# Designing a nanobody against a ubiquitin-like domain from Paramecium

The target was a ubiquitin-like domain-containing protein from Paramecium, and the sequence may be only one domain of it. Ubiquitin-like domains share ubiquitin's compact fold.

Target sequence: MIIYGAFDKKFSNNRINMKPFQVDISPNSTIEELKILITLQFTNLSLEEFDILNSQGIRQREISSVQGLYQERQDVIQIFVANSSNLNAACCNLI

The binder was a nanobody, a single antibody domain that usually meets its target through three loops, CDR1 to CDR3.

Starting nanobody: DVQLVESGGGLVQPGGSLRLSCAASESTISGYRMAWYRQGPGEQRELVAVITPSGTGLYADSVKGRFTISRDNAKNMVYLLMSNLRPEDTAVYYCNRLNGEPWGQGTQVTVSS

Here is the predicted structure of the unmutated complex.
């Protein structure tokens, strides 16, 4: 499946070019694997400094399936790269 | 601290193959994401391949279909099988935990064109 990615407007890392991107990944892959593929596309982006948000801005757990990013009313699968949150993101709107 | 020793580099013709090895000591690799990086002359170190604790390999687009990362947790080893090598693969190759420190000395791979 093709996933379209963008950096959240609050994301900050001066060492990368924060341009929109695409990832081709299996629906059976985990969010962890998606994050790793993103680090493989962006020099100086480390796995620990960002989280994945779905199209509704909800942080995704690393063990979750990428298939969970699909929503029937969407023509495209969109994600956002956001700075890693403290404990607050872990408590809010996670599935 | 983990200590890492890379080996298996050398001079190879375009289209050739090499198998790199990474021997870890002082700490186990089990449970960690392990990675191969490379650094060409005058370039930044770049991430090339990652292997998850469960053994899933993930690759940069530039090496997909040509490189295979693997691990042997019992031997505390990580490997990179490189096939169909190109001159642009010429670099010092390093292994590490993903986003880890410190770095080993690396192993030089040279693909003559």

Residues in both chains are numbered sequentially along the sequences shown, not by an antibody scheme. Every structure and every outcome here came out of computation, so each effect on binding is a forecast, not a measurement.

## The site and the starting interface

The site centred on helical residues of the target: E32, E33, I36, L37, T39, L40, Q41 and L47. Nearby lay D24 in a strand and T43, L45, S46 and E62 in loops. It was therefore a greasy surface with acidic residues around it.

In the starting model, the binder's R33 in CDR1 packed against the target's E32 and L47 and formed salt bridges with E32 and E62. In CDR2, V50 rested on I36, and L58 covered E33, I36 and L37. In CDR3, L98 sat against L47, while N99 packed on S46 and its side chain hydrogen-bonded to the backbone of L47. Two framework residues helped: L47 of the binder packed on T39 and L40, and Q44 hydrogen-bonded to N44.

Each step below was built on the best design so far and compared with it.

## Step 1: T to V at position 56, N to H at position 99, G to K at position 100

T56 in CDR2 only grazed the target's E33. N99 had the S46 and L47 contacts just described, and G100 had no steady contact.

The modelled interaction stayed about as strong as before, so the best design so far was unchanged. H99 kept the hydrogen bond to the backbone of L47 and spread its packing over S46, L47 and E48. V56 and K100 touched no more than their predecessors. The wider contact of H99 brought no predicted gain in this company.

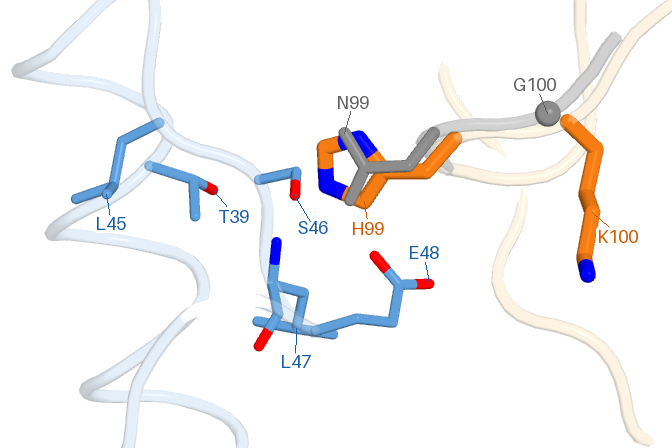
Close-up of N to H at position 99 and G to K at position 100, near target residues T39, L45, S46, L47 and E48; the old side chains are gray, the new ones orange and the target's residues blue. Dashes in these pictures mark polar contacts in a single prediction; a bond that most other predictions lack is treated as absent in the text.

## Step 2: R to F at position 33, L to F at position 58, Y to W at position 59

R33 held the salt bridges to E32 and E62, L58 covered E33, I36 and L37, and Y59 brushed L37 and L40.

The mutations were predicted to destabilize the complex severely, and they were dropped. The model could not settle on a binding arrangement, so there were no new contacts to interpret. Losing the positive charge of R33 beside two acids is a likely contributor, but the three changes were not separated.

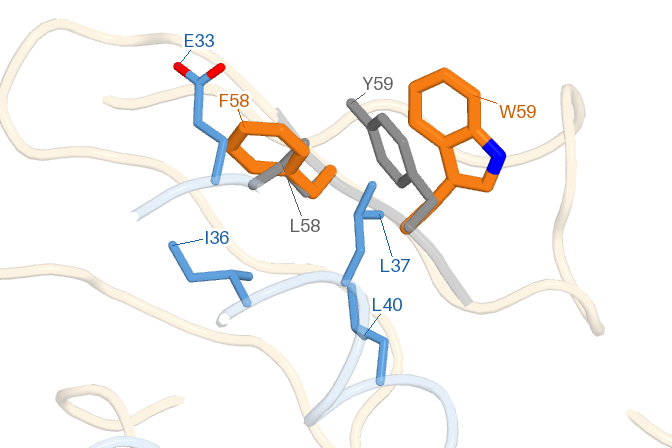
Close-up of L to F at position 58 and Y to W at position 59, laid onto the earlier design's pose, with target residues E33, I36, L37 and L40.

## Step 3: T to N at position 56, G to A at position 57, L to F at position 58

T56 lay lightly against E33, G57 had no steady contact, and L58 packed on E33, I36 and L37.

The modelled interaction got weaker, and the best design so far stood. Yet N56 gained a hydrogen bond to E33, and F58 covered the same three residues as leucine had. A57 still touched nothing steadily. The contacts do not explain the loss; perhaps the bulkier phenylalanine fitted less comfortably.

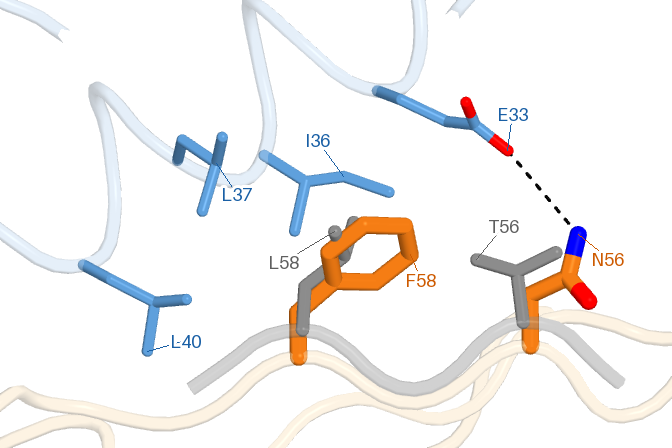
Close-up of L to F at position 58 and T to N at position 56, with target residues E33, I36, L37 and L40.

## Step 4: V to F at position 50, T to Y at position 52, T to F at position 56

V50 packed on I36, T52 skimmed E33 and I36, and T56 did the same to E33.

The complex was predicted to be strongly destabilized, and the mutations were not kept. No dependable arrangement emerged. Three small side chains had become large aromatic ones together, so crowding is a reasonable inference, though no single one can be blamed.

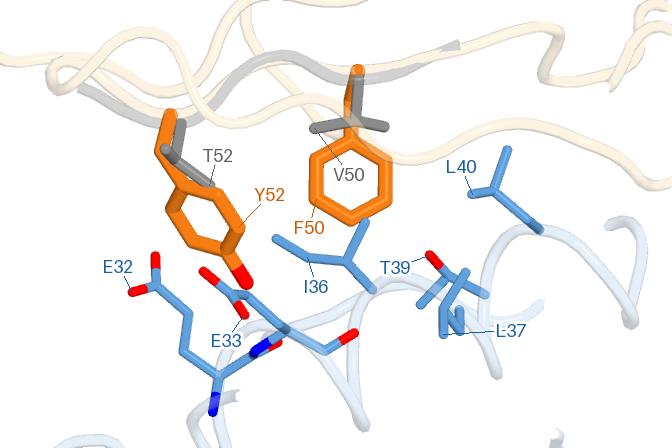
Close-up of T to Y at position 52 and V to F at position 50, laid onto the earlier design's pose, with target residues E32, E33, I36, L37, T39 and L40.

## Step 5: L to F at position 58, N to H at position 99, E to Q at position 101

L58 had its E33, I36 and L37 contacts, N99 its hold on S46 and L47, and E101 no steady contact.

The modelled interaction weakened, and the best design so far remained in place. F58 again reached the same three residues, and H99 kept its hydrogen bond while packing on S46 and L47. Q101 made no steady contact. Since H99 had been harmless in step 1, suspicion fell on F58 or Q101, but the contacts did not decide between them.

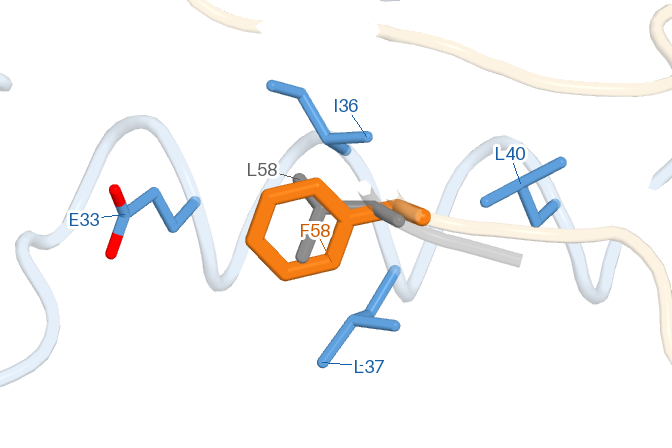
Close-up of L to F at position 58, with target residues E33, I36, L37 and L40.

## Step 6: T to A at position 56, Y to L at position 59, N to D at position 99

T56 grazed E33, Y59 lightly met L37 and L40, and N99 packed on S46 and bonded to the backbone of L47.

A large predicted loss followed, and none of the three was carried forward. The model gave no trustworthy placement. D99 brought a negative charge to a site already rich in acids, which may have hurt, but the other two mutations could also have contributed.

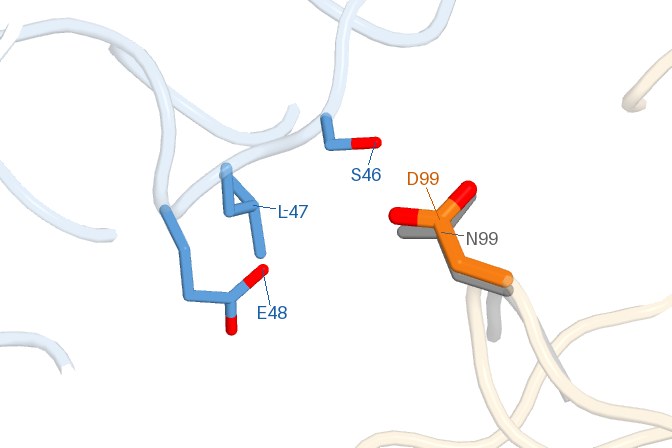
Close-up of N to D at position 99, with target residues S46, L47 and E48.

## Step 7: L to F at position 58, Y to W at position 59, N to T at position 99

These positions had covered E33, I36 and L37; brushed L37 and L40; and held S46 and L47, respectively.

Again the modelled interaction became far weaker, and the mutations were set aside. No contacts could be read with confidence. F58 and W59 had also appeared together in step 2, so that pair now had two severe losses against it, this time with R33 intact. Added bulk is one possible reason, although T99 was a third change.

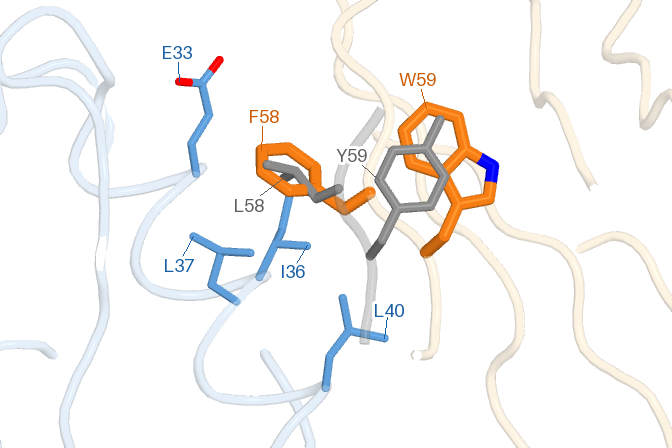
Close-up of L to F at position 58 and Y to W at position 59, with target residues E33, I36, L37 and L40.

## Step 8: R to P at position 33, T to E at position 52, L to A at position 58

R33 carried the salt bridges, T52 lay near E33 and I36, and L58 packed on E33, I36 and L37.

The predicted destabilization was large, and the best design so far was retained. The binding arrangement was lost in the model. The likely reason is charge: a positive residue went, and a negative one arrived near E33. Trimming L58 to alanine also removed greasy surface, so the blame remained shared.

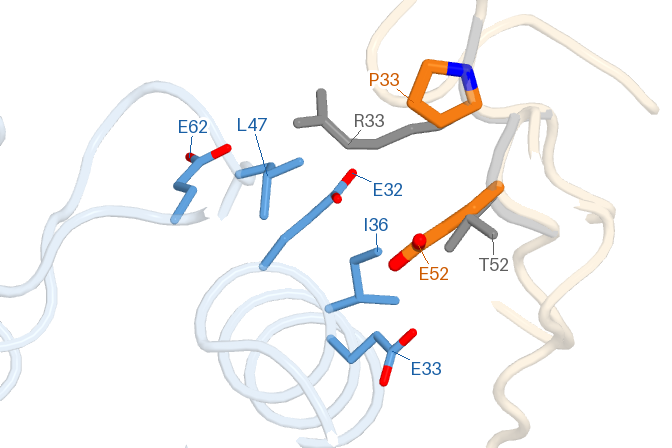
Close-up of R to P at position 33 and T to E at position 52, laid onto the earlier design's pose, with target residues E32, E33, I36, L47 and E62.

## Step 9: R to L at position 33, T to G at position 52, L to W at position 98

R33 and T52 had the contacts just described, and L98 packed on the target's L47.

This combination was also predicted to be much worse, and it was discarded. The model offered no reliable contacts. L33 was greasy but could not pair with E32 or E62, which probably mattered; W98 was much larger than leucine, and its share is unknown.

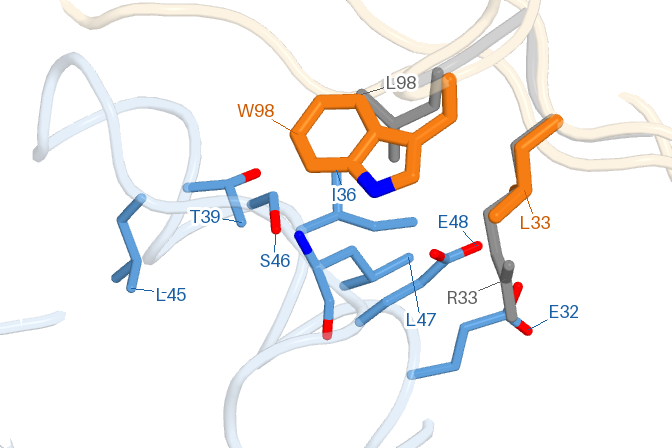
Close-up of R to L at position 33 and L to W at position 98, laid onto the earlier design's pose, with target residues E32, I36, T39, L45, S46, L47 and E48.

## Step 10: L to Y at position 58, Y to F at position 59, L to Y at position 98

L58 covered E33, I36 and L37, Y59 touched L37 and L40 lightly, and L98 sat on L47.

The modelled interaction collapsed, and the mutations were rejected. No confident interface remained to inspect. Two leucines facing greasy residues had become larger, more polar tyrosines, a plausible cause, with F59 an unseparated companion.

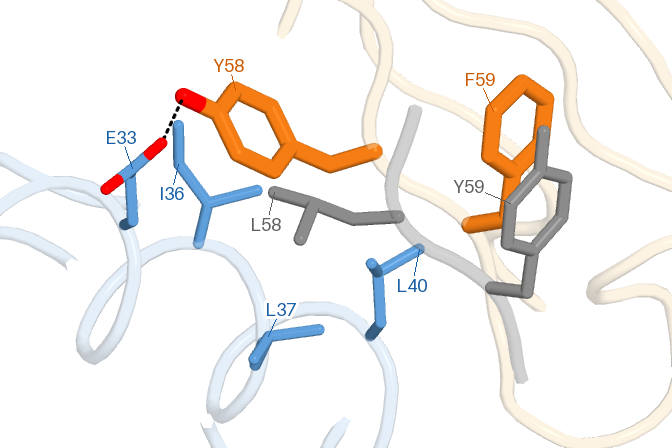
Close-up of L to Y at position 58 and Y to F at position 59, with target residues E33, I36, L37 and L40.

## Step 11: V to F at position 50, P to L at position 53, Y to K at position 59

V50 packed on I36, P53 had no steady contact, and Y59 brushed L37 and L40.

The complex was expected to be far less stable, so nothing was carried forward. The model could not place the partners dependably. F50 had now failed in two different sets, which hints that the space there was limited. K59 also put a charge near two leucines.

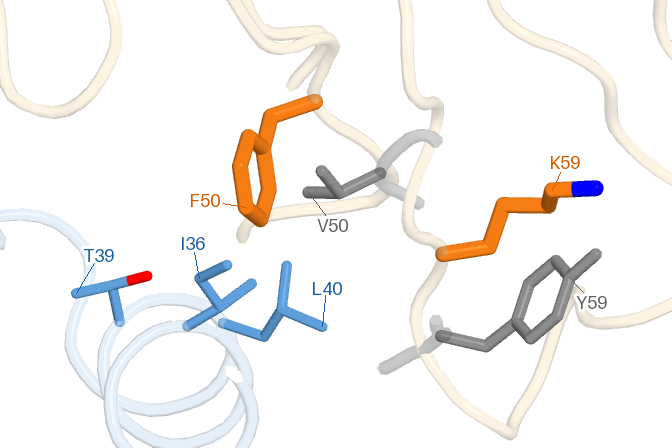
Close-up of V to F at position 50 and Y to K at position 59, with target residues I36, T39 and L40.

## Step 12: Y to D at position 32, N to H at position 99, E to T at position 101

Y32 and E101 had no steady contact with the target. N99 packed on S46 and bonded to the backbone of L47.

These mutations were predicted to stabilize the complex, and all three entered the best design so far. H99 kept the hydrogen bond and packed on both S46 and L47, while D32 and T101 still made no steady contact. H99 had brought no gain in step 1, so it does not explain the improvement by itself, and the contacts do not show what the other two added.

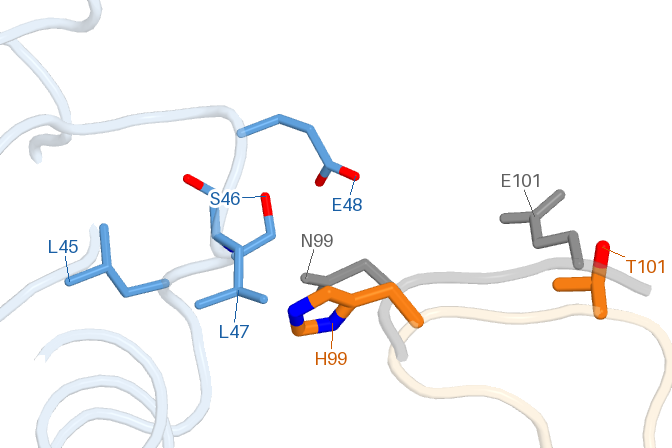
Close-up of N to H at position 99 and E to T at position 101, with target residues L45, S46, L47 and E48.

## Step 13: P to T at position 53, S to A at position 54, T to V at position 56

P53 and S54 had no steady contact. In the updated model, T56 packed on E33 and hydrogen-bonded to it.

The modelled interaction got stronger, and the three mutations were kept. V56 still packed on E33 but gave up the hydrogen bond. Elsewhere, a salt bridge between the binder's R33 and the target's E62 was gained. That pairing of opposite charges may have outweighed the lost bond, though T53 and A54 changed at the same time.

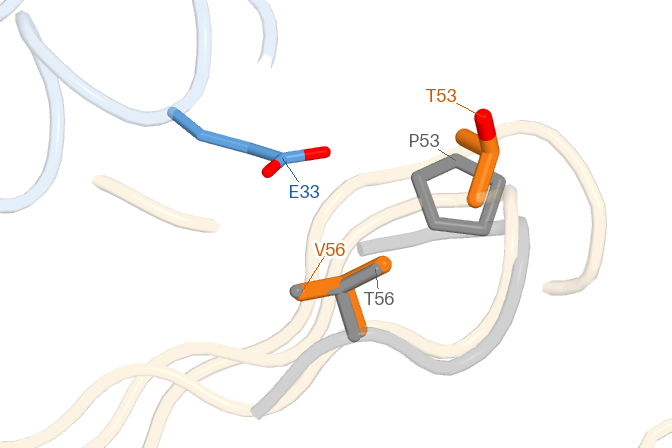
Close-up of T to V at position 56 and P to T at position 53, with target residue E33.

## Step 14: A to R at position 54, V to T at position 56, G to A at position 57

A54 and G57 had no steady contact, and V56 packed on E33.

The modelled interaction weakened, and the best design so far kept A54, V56 and G57. T56 recovered its hydrogen bond to E33, and L98 gained packing on I36, but the salt bridge from R33 to E62 disappeared. Losing that charge pairing is the likeliest visible reason. R54 and A57 made no steady contact.

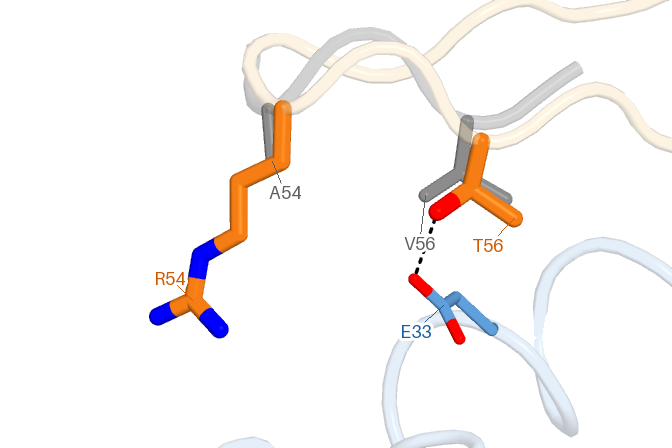
Close-up of V to T at position 56 and A to R at position 54, with target residue E33.

## Step 15: R to Y at position 33, T to L at position 52, V to I at position 56

R33 packed on E32 and L47 and paired with E32 and E62. T52 grazed E33 and I36, and V56 packed on E33.

The set was predicted to be severely destabilizing and was left out. No firm arrangement was found. Y33 could not replace the positive charge, the most likely problem, but L52 and I56 were not tested apart from it.

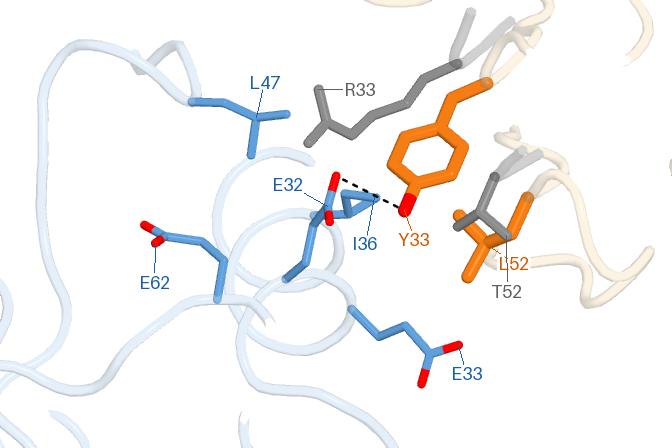
Close-up of R to Y at position 33 and T to L at position 52, with target residues E32, E33, I36, L47 and E62.

## Step 16: T to S at position 28, Y to V at position 59, G to K at position 100

T28 and G100 had no steady contact, and Y59 only skimmed L37 and L40.

The complex was predicted to become more stable, and the mutations joined the best design so far. V59 touched the same leucines just as lightly, and S28 and K100 stayed out of steady contact. Around them, the backbone of the binder's L47 gained a hydrogen bond to T43, V50 added packing on L40, and H99 added packing on T39. The smaller V59 may have allowed a closer fit, but the set does not isolate it.

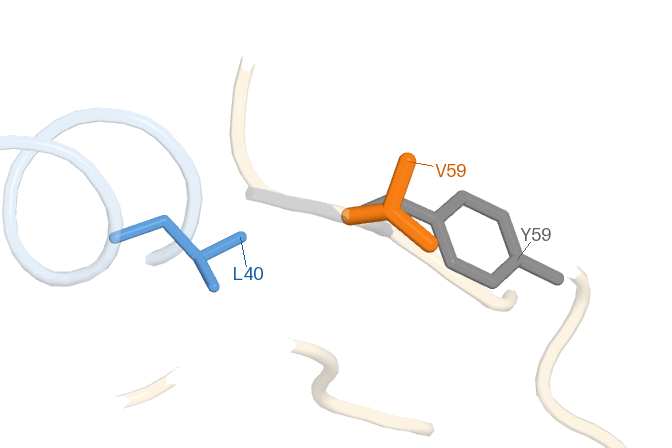
Close-up of Y to V at position 59, with target residue L40.

## Step 17: R to N at position 33, V to L at position 59, L to E at position 98

R33 held E32 and E62, V59 lay lightly by L37 and L40, and L98 packed on L47.

The modelled interaction became much weaker, and the mutations were refused. No trustworthy contacts survived. N33 lacked the positive charge, and E98 put a negative one against greasy L47; both probably hurt, in unknown proportion.

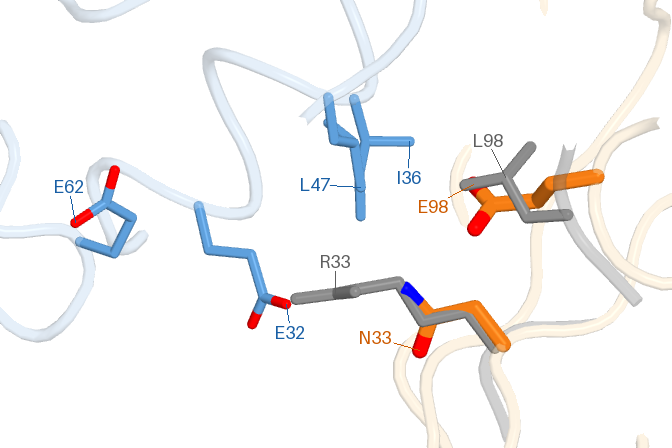
Close-up of R to N at position 33 and L to E at position 98, with target residues E32, I36, L47 and E62.

## Step 18: V to F at position 50, L to W at position 58, L to K at position 98

V50 now packed on I36 and L40, L58 on E33, I36 and L37, and L98 on L47.

A severe destabilization was predicted, and the best design so far was left as it stood. The model found no dependable pose. Two side chains had grown, and a third had swapped grease for charge, so a poorer match to this greasy surface is the simplest inference.

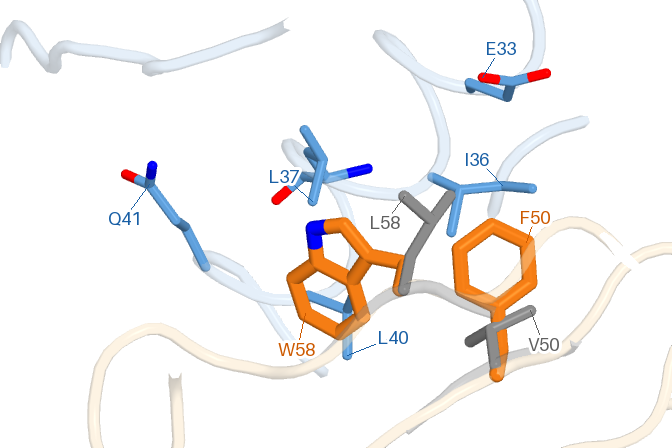
Close-up of L to W at position 58 and V to F at position 50, laid onto the earlier design's pose, with target residues E33, I36, L37, L40 and Q41.

## The final design

The best design overall was the one reached at step 16. It combined the mutations from steps 12, 13 and 16, and its predicted binding was far stronger than that of the starting nanobody.

Final nanobody: DVQLVESGGGLVQPGGSLRLSCAASESSISGDRMAWYRQGPGEQRELVAVITTAGVGLVADSVKGRFTISRDNAKNMVYLLMSNLRPEDTAVYYCNRLHKTPWGQGTQVTVSS

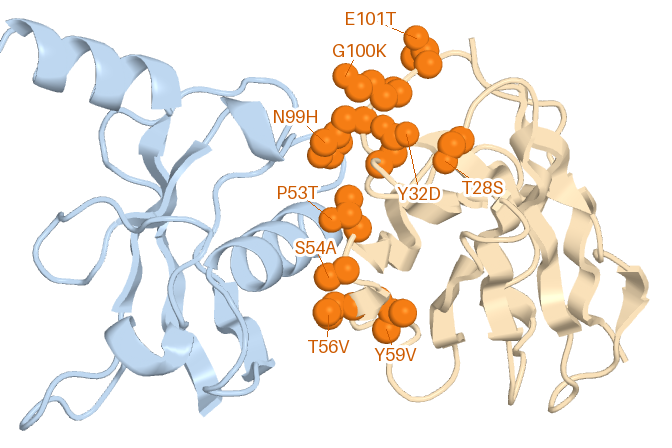
The whole final complex, with the target in pale blue, the binder in pale orange and the side chains that differ from the start as orange spheres.

## What this target wants from a binder

The predictions favored a positive charge at position 33, facing E32 and E62. F, P, L, Y and N all came with severe losses there, though always alongside other mutations.

They favored compact, greasy side chains at 50, 58 and 98, set against I36, L37, L40 and L47. F at 50 failed in every set that contained it. At 58, F kept leucine's contacts in two models and still came with weaker binding, while A, Y and W came with severe losses. At 98, W, Y, E and K all did too. The framework's L47 also packed on T39 and L40, but it was never varied.

At 99, H was the favored choice, holding the backbone of L47 and packing around it. It was neutral in one set and part of a gain in another; D and T appeared only in failures. At 56, V was favored over T, even without the hydrogen bond to E33. At 59, V was the only replacement that accompanied a gain.

T52 was best left alone, since Y, E, G and L all appeared in severe losses. Changes at 28, 32, 53, 54, 100 and 101 accompanied gains without steady contacts, so their separate value remains open.

In short, the predictions favored keeping the arginine and the small greasy core, and avoiding added bulk or negative charge where the binder meets the helix. An extra hydrogen bond was no guarantee of a better design.